# Tuning a minibinder against a biotin ligase

An exposed patch of aromatic side chains with charges around its edges is an awkward thing to bind. A partner has to cover the greasy surface closely, and it also has to compensate any polar group that it pulls out of water. That is the problem posed by this site on biotin--[acetyl-CoA-carboxylase] ligase from Oceanibaculum nanhaiense. The structures and binding effects described here are computed, not measured, and may be mistaken.

Target sequence: MRAAAPRFEVVALGSVGSTNDEAHLLARQGAADRTAVTAVEQLGGKGRRGRAWASPPGNLYLSAILRPSCPVAQAAQLSFVASLAMRDAVRRFLPDSAAVAVKWPNDVLVEGGKISGILLETGQINGGDVEYVILGMGINLAHHPDNAERPATSLAVLNADPGVAAARDALLEALGRWDSLWRARGF

Starting binder, 67 residues: EEKPEIPDEMFEVLKEELEEVVEDKKKNGKVSAENREKVKEILEFAEKFKLSEEKQKEMKEILKKLQ

Co-folded model of the target and the binder:
Amino acid sequence: MRAAAPRFEVVALGSVGSTNDEAHLLARQGAADRTAVTAVEQLGGKGRRGRAWASPPGNLYLSAILRPSCPVAQAAQLSFVASLAMRDAVRRFLPDSAAVAVKWPNDVLVEGGKISGILLETGQINGGDVEYVILGMGINLAHHPDNAERPATSLAVLNADPGVAAARDALLEALGRWDSLWRARGF
Amino acid sequence: EEKPEIPDEMFEVLKEELEEVVEDKKKNGKVSAENREKVKEILEFAEKFKLSEEKQKEMKEILKKLQ
Repeated sequence: MRAAAPRFEVVALGSVGSTNDEAHLLARQGAADRTAVTAVEQLGGKGRRGRAWASPPGNLYLSAILRPSCPVAQAAQLSFVASLAMRDAVRRFLPDSAAVAVKWPNDVLVEGGKISGILLETGQINGGDVEYVILGMGINLAHHPDNAERPATSLAVLNADPGVAAARDALLEALGRWDSLWRARGF
Repeated sequence: EEKPEIPDEMFEVLKEELEEVVEDKKKNGKVSAENREKVKEILEFAEKFKLSEEKQKEMKEILKKLQ
């Protein structure tokens, strides 16, 4: 029997330091599996390896709290899960002719430009298992950075920016599907 | 209970990434340490899923080119 994709509870915020930091706080306070934290802008947005993630209003900044009950070594696989979800979400707003690709492990490219960012952080580890994972995701909608390590793009560059709410809903629908599949039959 | 079958589009992403490692090996004469780790990570991810006999054969053929 096929189950419906799980729904995310959305906590929509204004200006934050980073959605990952806010999600950590909520998770420590007991926020449920599949709670999504969004923000209009991030004043201290974080990328991988300590880099800043420029986060003006107009792009999607979302951190998902996930409680997969898995070993910490396997939690890292959620980065690829996120990339598939972001690819699916972005693809919904582009013509079929647009080249949308996932580049292992966590990049989504549109016409060769990077359109997304992922920052995965783990919470408390208990007996080798993570109690929660914070899956931070950014999708370039209205804006893209100019100083990225690789060429960047946005949905606005492709005349396909659907607005933050539509992008959020598409991402969470796709993430629910891929995350459920990834969790199927344990670890 | 049984592993879920790998979705075709997920398998295609993994296959394309492995084929890029094969092409990189052809250009450079060897598989880099970075690419060896990438191959290992891809195979570990794929273990979460059931692959059809056809997909197993495709994967095996690609991996033979990396030896």

On the target, helices supply Phe80, Val81, Leu84, Trp178, Leu181 and Trp182, along with the charged Arg87 and Asp88. A strand carrying Val102 and Lys103 runs into a loop at Trp104, and Arg185 lies in the C-terminal tail. The binder meets this surface with two helices and nearby loops. Each mutant makes one change to the current lead, which at first is the starting binder.

## Glu1 to Ala

Is the Glu1 to Ala mutant an improvement over the current lead for binding the target?

Prediction: No, it's on par.

Glu1, at the tip of the binder's opening loop, only grazes the target's Arg185, and alanine does the same. The binder's Lys48 also slips off the target's Phe187, at no apparent cost. An acid near an arginine looks useful, but this pair seems too loosely associated to matter. The lead keeps Glu1.

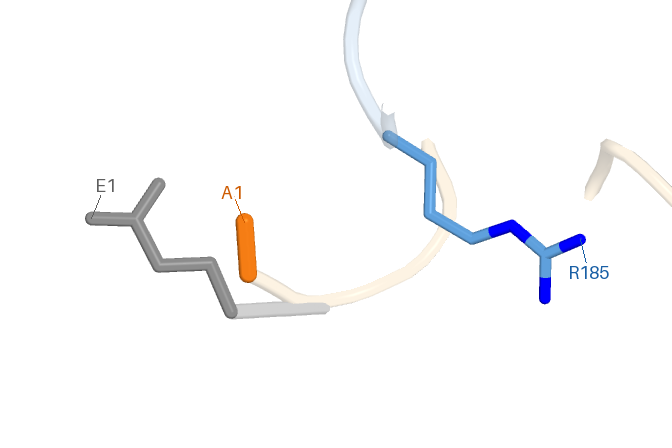
Glu1 to Ala near the target's Arg185, with the old side chain in gray, the new one in orange and target residues in blue. Each close-up shows one of several predicted models, with close polar atoms joined by dashes; the text counts only contacts that most of the models share.

## Glu1 to Gln

Suppose Glu1 were changed to Gln. Would this binder become a poorer binder of the target?

Prediction: No, about as good as before.

Glutamine keeps glutamate's length without its charge, and it too just brushes Arg185. Elsewhere, the binder's Pro4 and Lys48 lose touch with the target's Ala184 and Phe187, respectively. Taken with the alanine result, this suggests that neither charge nor length matters much here. The lead is unchanged.

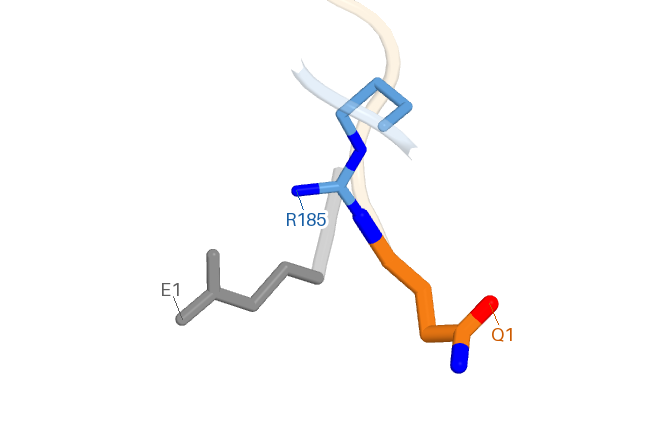
Glu1 to Gln beside the target's Arg185.

## Leu14 to Ser

Would you expect changing Leu14 to Ser to destabilise the binder–target complex?

Prediction: Yes, the complex is likely destabilised, and severely.

Leu14, in the binder's first helix, rests against the target's Phe80 and Trp104. The mutant has no reliably modelled binding position, so its contacts cannot be read. A small, polar serine would probably leave a gap against those rings. Leu14 stays.

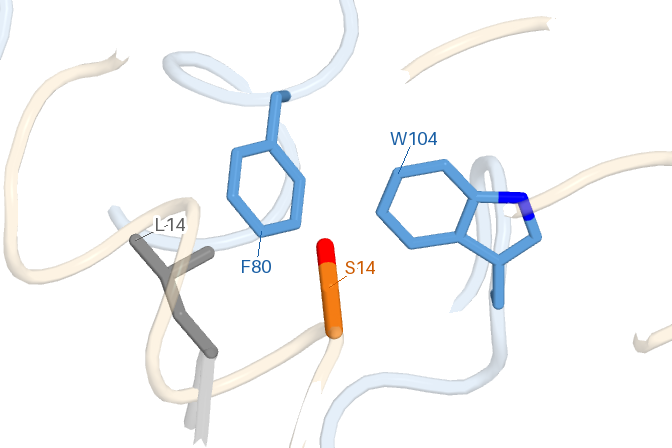
Leu14 to Ser with the target's Phe80 and Trp104.

## Leu14 to Arg

Would changing Leu14 to Arg hurt how this binder sticks to the target?

Prediction: Yes, it's predicted to hurt badly.

Again, no trustworthy arrangement of the complex emerges. Arginine has plenty of bulk, but it brings a charge that is costly to bury against Phe80 and Trp104. Both substitutions suggest that this position needs a well-fitting nonpolar side chain, and the lead keeps its leucine.

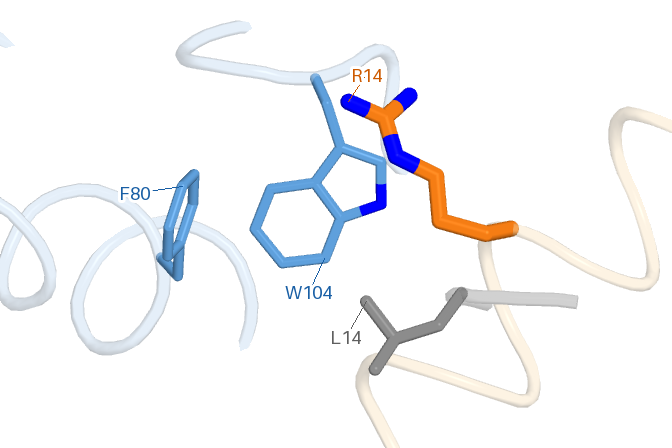
Leu14 to Arg with the target's Phe80 and Trp104.

## Lys38 to Pro

What is the verdict on Lys38 to Pro: tighter, looser, or the same binding?

Prediction: Looser.

Lys38, in the binder's second helix, lies against the target's Trp104, close to the like charge of Lys103. Proline removes that charge but scarcely reaches Trp104, and the contacts of Pro4 with Ala184 and Lys48 with Phe187 also go. Proline lacks the backbone NH that a helix uses for hydrogen bonding, so helix strain and lost packing may together outweigh any electrostatic relief. Lys38 is retained.

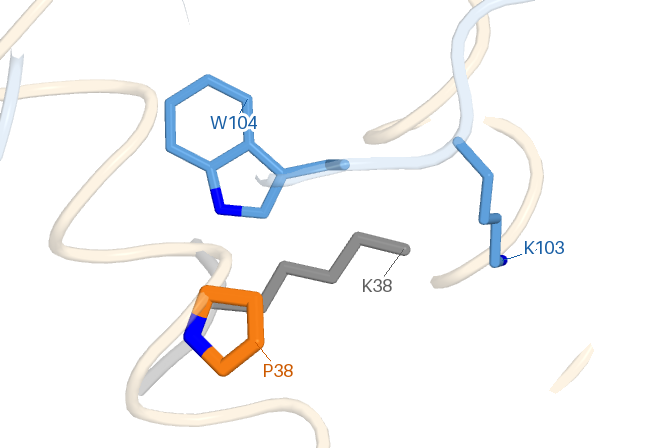
Lys38 to Pro near the target's Lys103 and Trp104.

## Glu9 to Leu

Does changing Glu9 to Leu strengthen how the binder holds onto the target?

Prediction: No, binding is expected to get much weaker.

Glu9, in the first helix, forms salt bridges with the target's Arg87 and Arg91 and leans on Trp178, though it also sits near the acidic Asp88. The leucine mutant cannot be placed on the target with confidence. Leucine might suit the tryptophan, but it offers the arginines no partner, which plausibly explains the loss. The change is dropped.

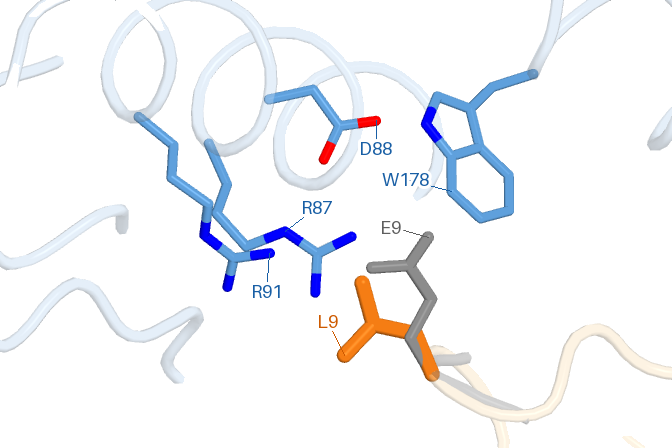
Glu9 to Leu, with the mutant laid onto the earlier design's pose, among the target's Arg87, Asp88, Arg91 and Trp178.

## Glu9 to Asp

Does the Glu9 to Asp mutant improve on the current lead for binding the target?

Prediction: Yes, an improvement.

Aspartate keeps the negative charge on a side chain one carbon shorter. It gives up the salt bridge to Arg91 but holds the one to Arg87, and now nestles against that arginine as well as Trp178. Asp88 remains close. A shorter, less flexible acid may pair with Arg87 at a lower cost in lost motion, although the contacts alone do not settle the reason. This mutant becomes the current lead.

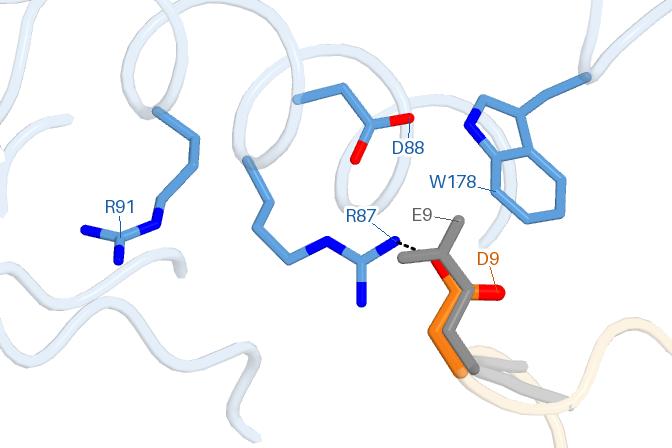
Glu9 to Asp among the target's Arg87, Asp88, Arg91 and Trp178.

## Lys3 to Arg

Suppose Arg replaced Lys3. Would the binder become a poorer partner for the target?

Prediction: No, it should be about as good as before.

Lys3, in the opening loop, makes only glancing contact with the target's Arg185. Arginine settles against it, bringing like charges together, while the binder's Pro4 loses the contact it has with Arg185 in the current lead. These effects may cancel, or all may be small. Lys3 stays.

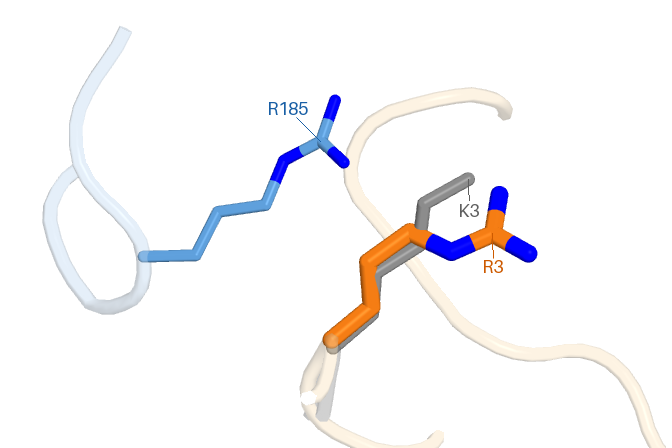
Lys3 to Arg beside the target's Arg185.

## Glu17 to Asn

Would you expect changing Glu17 to Asn to destabilise the complex?

Prediction: No, the complex is likely stabilised.

Glu17, in the first helix, lies against the target's Lys103 and Trp104, with a salt bridge to the lysine and a hydrogen bond to the tryptophan's backbone. Asparagine gives up Lys103, keeps both interactions with Trp104 and adds a hydrogen bond to the backbone of Val102.

An amide can donate as well as accept hydrogen bonds, which suits an exposed stretch of backbone, and it is cheaper to remove from water than a carboxylate. That probably repays the lost salt bridge. Asn17 joins Asp9 in the current lead.

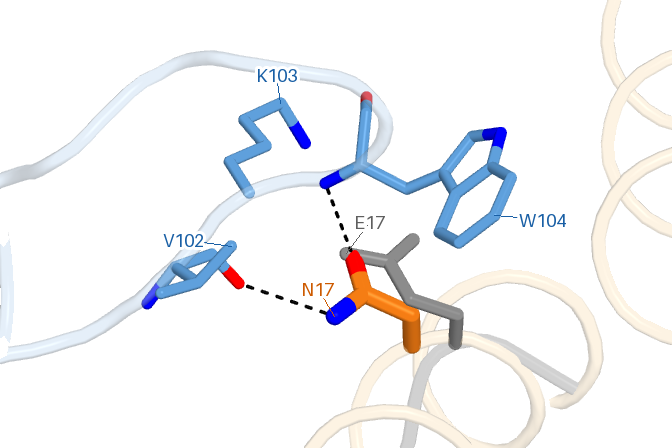
Glu17 to Asn alongside the target's Val102, Lys103 and Trp104.

## Glu2 to Asn

Would changing Glu2 to Asn hurt the binder's grip on the target?

Prediction: No, likely no real effect.

Glu2, another residue of the opening loop, hardly meets the target's Arg185. Asn2 lies against it and hydrogen bonds to it through the binder's backbone. A bond between flexible, exposed chain ends may be worth little more than the bonds to water it replaces. The lead keeps Glu2.

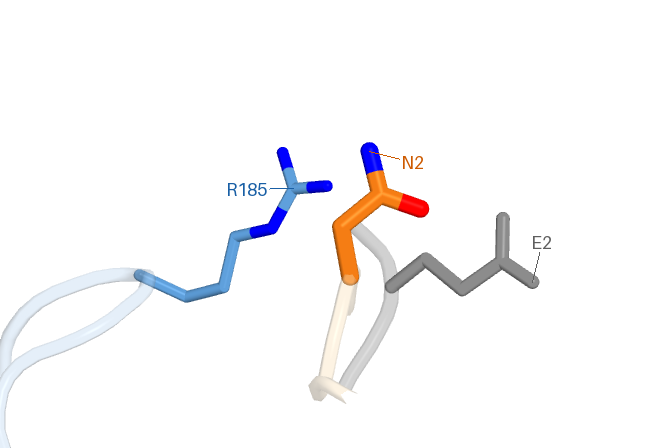
Glu2 to Asn beside the target's Arg185.

## Lys48 to Asn

Does changing Lys48 to Asn give tighter, looser, or the same binding?

Prediction: About the same.

Lys48, at the end of the second helix, rests on the target's Trp182 and hydrogen bonds to its backbone. Asparagine instead hydrogen bonds to Gln77 and Arg185 and leans on the latter. This looks like an even trade between polar contacts at the rim of the site. Lys48 remains.

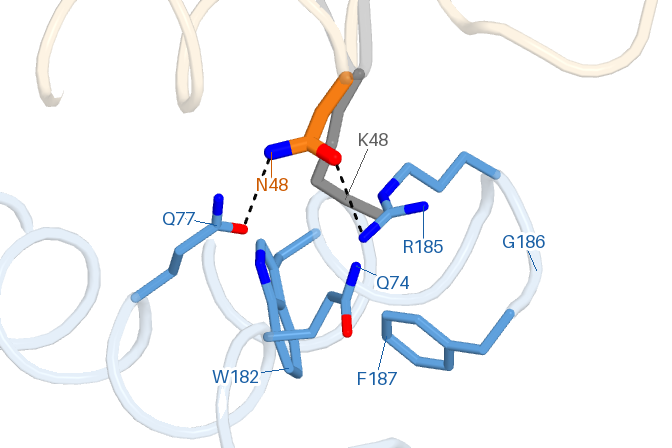
Lys48 to Asn near the target's Gln77, Trp182 and Arg185.

## Glu20 to Arg

Does changing Glu20 to Arg strengthen the binder's hold on the target?

Prediction: No, modelled binding gets far weaker.

Glu20, in the first helix, forms a salt bridge with the target's Lys103. Arginine only skims Val102 and Lys103, and it swaps an attractive charge for a repulsive one. With position 17 now neutral, Lys103 may depend heavily on this acid, particularly with the binder's Lys38 nearby. Glu20 is kept.

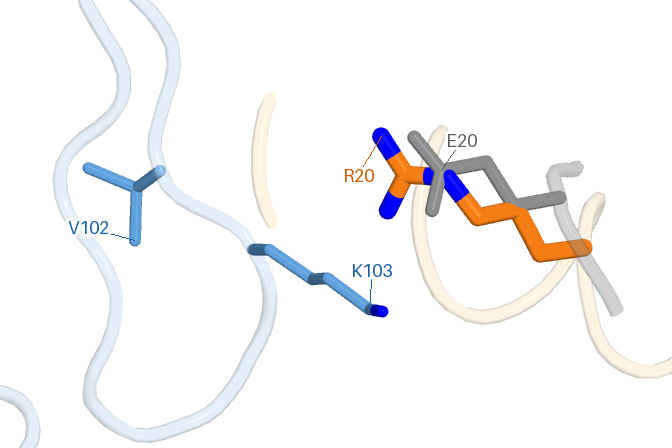
Glu20 to Arg near the target's Val102 and Lys103.

## Phe45 to His

Is the Phe45 to His mutant a better binder of the target than the current lead?

Prediction: No, it's a large step backward.

Phe45 reaches from the second helix into the middle of the site, touching the target's Gln77, Phe80, Val81, Trp104 and Trp182. With histidine, the binding position becomes uncertain. Histidine is also a flat ring, but it is smaller, and its nitrogens would probably lack partners in these largely nonpolar surroundings. Phe45 stays.

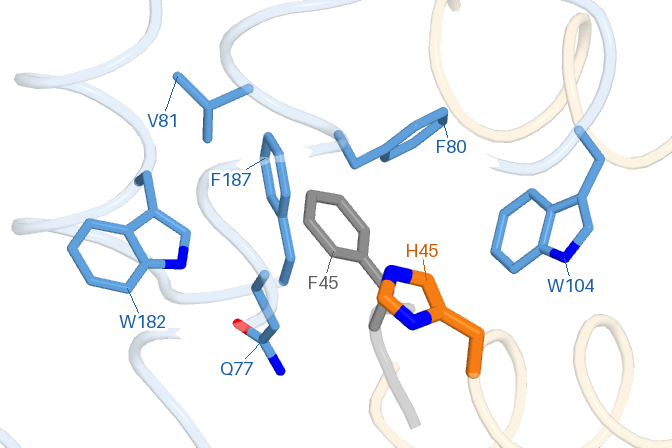
Phe45 to His among the target's Gln77, Phe80, Val81, Trp104 and Trp182.

## Asp9 to Ile

Suppose Asp9 became Ile. Would this make a poorer binder of the target?

Prediction: Yes, a much poorer one.

Asp9 pairs with the target's Arg87 and touches Trp178. Isoleucine loses both the salt bridge and the tryptophan contact, and merely grazes Arg87. Together with the leucine result, this suggests that a negative charge matters more here than hydrophobic bulk, even next to Asp88. The lead keeps Asp9.

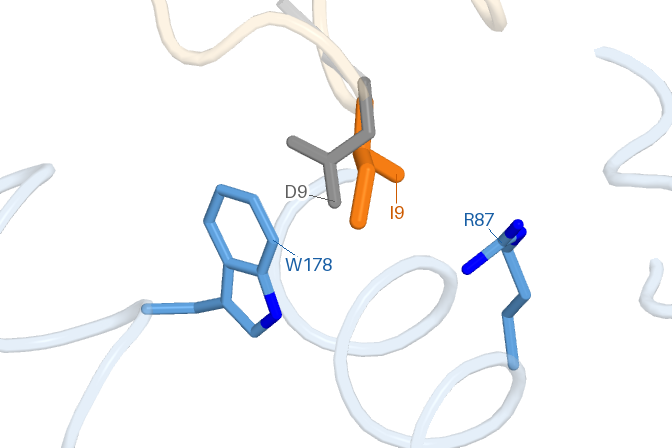
Asp9 to Ile with the target's Arg87 and Trp178.

## Val13 to Tyr

Would you expect changing Val13 to Tyr to destabilise the binder–target complex?

Prediction: Yes, it is likely to be strongly destabilised.

Val13, in the first helix, fits against the target's Phe80 and Val102. Tyrosine keeps Val102 and reaches Leu84 and Trp104, but loses Phe80. The wider reach is misleading: the ring is probably too large for the space valine fills, and its hydroxyl may be hard to satisfy there. Val13 is retained.

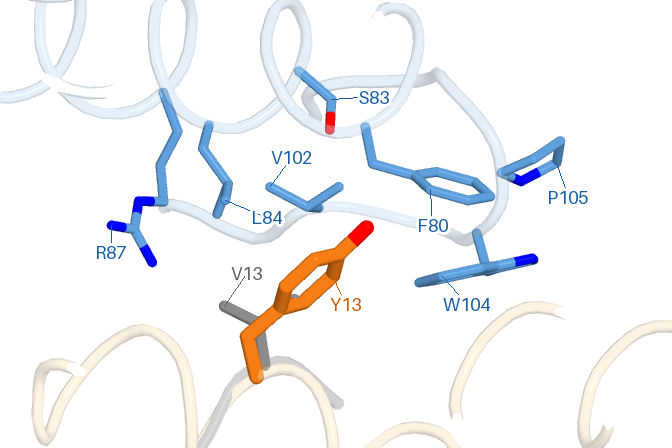
Val13 to Tyr among the target's Phe80, Leu84, Val102 and Trp104.

## Phe49 to Gln

Would changing Phe49 to Gln hurt how this binder sticks to the target?

Prediction: Yes, it's predicted to do serious harm.

Phe49, in the loop after the second helix, covers the target's Leu181. Glutamine instead lies against Phe187 and hydrogen bonds to its backbone, and the wider interface shifts. The binder's Met10 picks up Phe80 and Phe187, and Phe45 also meets Phe187. Meanwhile Pro4 leaves Leu181, Leu14 leaves Phe80, and Glu20 loses its salt bridge to Lys103.

The phenylalanine seems to help seat the whole binder, and new contacts with the target's tail do not appear to make up for it. Phe49 stays.

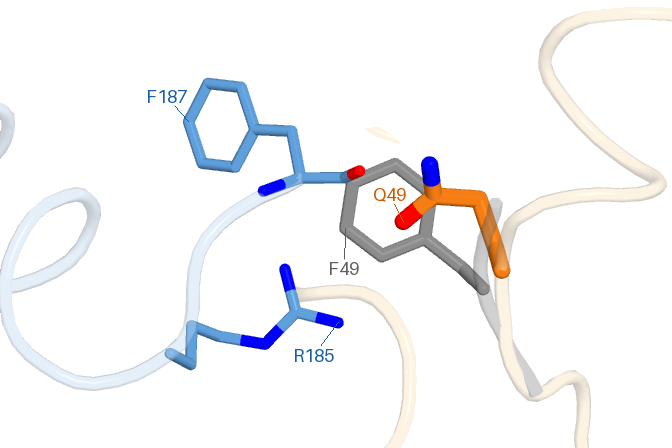
Phe49 to Gln near the target's Arg185 and Phe187, with the old binder laid onto the new pose.

## Ile42 to Thr

What is the verdict on Ile42 to Thr: tighter, looser, or the same?

Prediction: Much looser.

Ile42, in the second helix, presses on the target's Trp104. Threonine is similarly branched but smaller and polar, and it makes no consistent contact with the target. The binder's Leu14 and Phe45 also lose Trp104, and Phe45 loses Val81, while Lys48 gains Phe187. Ile42 therefore seems to support a whole hydrophobic cluster around the tryptophan, and the lead keeps it.

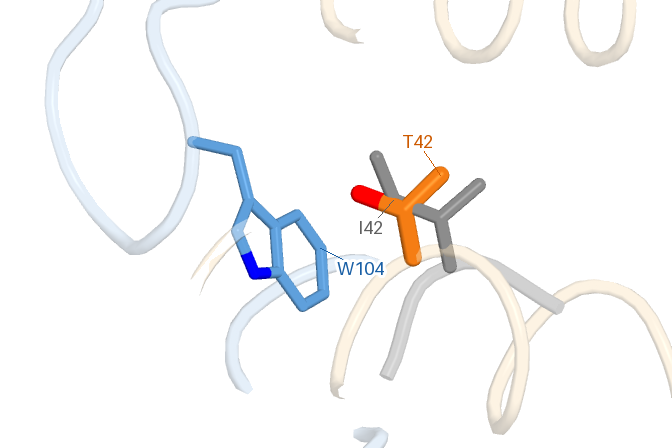
Ile42 to Thr beside the target's Trp104.

## The resulting design

The best design carries Glu9 to Asp and Glu17 to Asn. It is predicted to bind far better than the starting binder, and its interface is modelled with confidence.

Final sequence: EEKPEIPDDMFEVLKENLEEVVEDKKKNGKVSAENREKVKEILEFAEKFKLSEEKQKEMKEILKKLQ

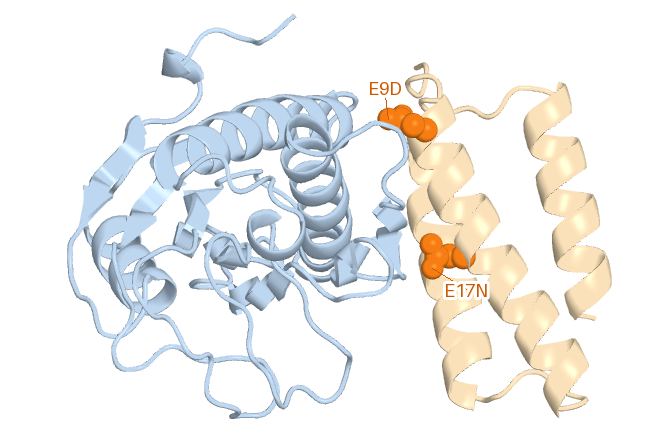
The whole final complex, with the target in pale blue, the binder in pale orange and the side chains that differ from the start as orange spheres.

## What this target wants from a binder

The predictions favor a closely fitted nonpolar core over the target's Phe80, Trp104 and Leu181. That means a compact binder side chain such as Val13, aliphatic bulk at Leu14 and Ile42, and aromatic rings at Phe45 and Phe49. The binder's Pro4, Pro7, Met10 and Glu41 also line the interface, but their importance is untested.

Around that core, the predictions favor an acid at binder position 9 for the target's Arg87, with aspartate ahead of glutamate, and an acid at position 20 for Lys103. At position 17, they prefer a neutral amide that hydrogen bonds to the backbone of the target's Val102 and Trp104. Binder positions 1 to 3 and 48 tolerate the changes tried, and extra contacts with the target's Arg185 bring no predicted gain.

The changes to avoid, on these predictions, are polar or charged side chains in the core, a large ring at position 13, a hydrophobic residue at 9, a positive charge at 20 and a proline in the helix at 38.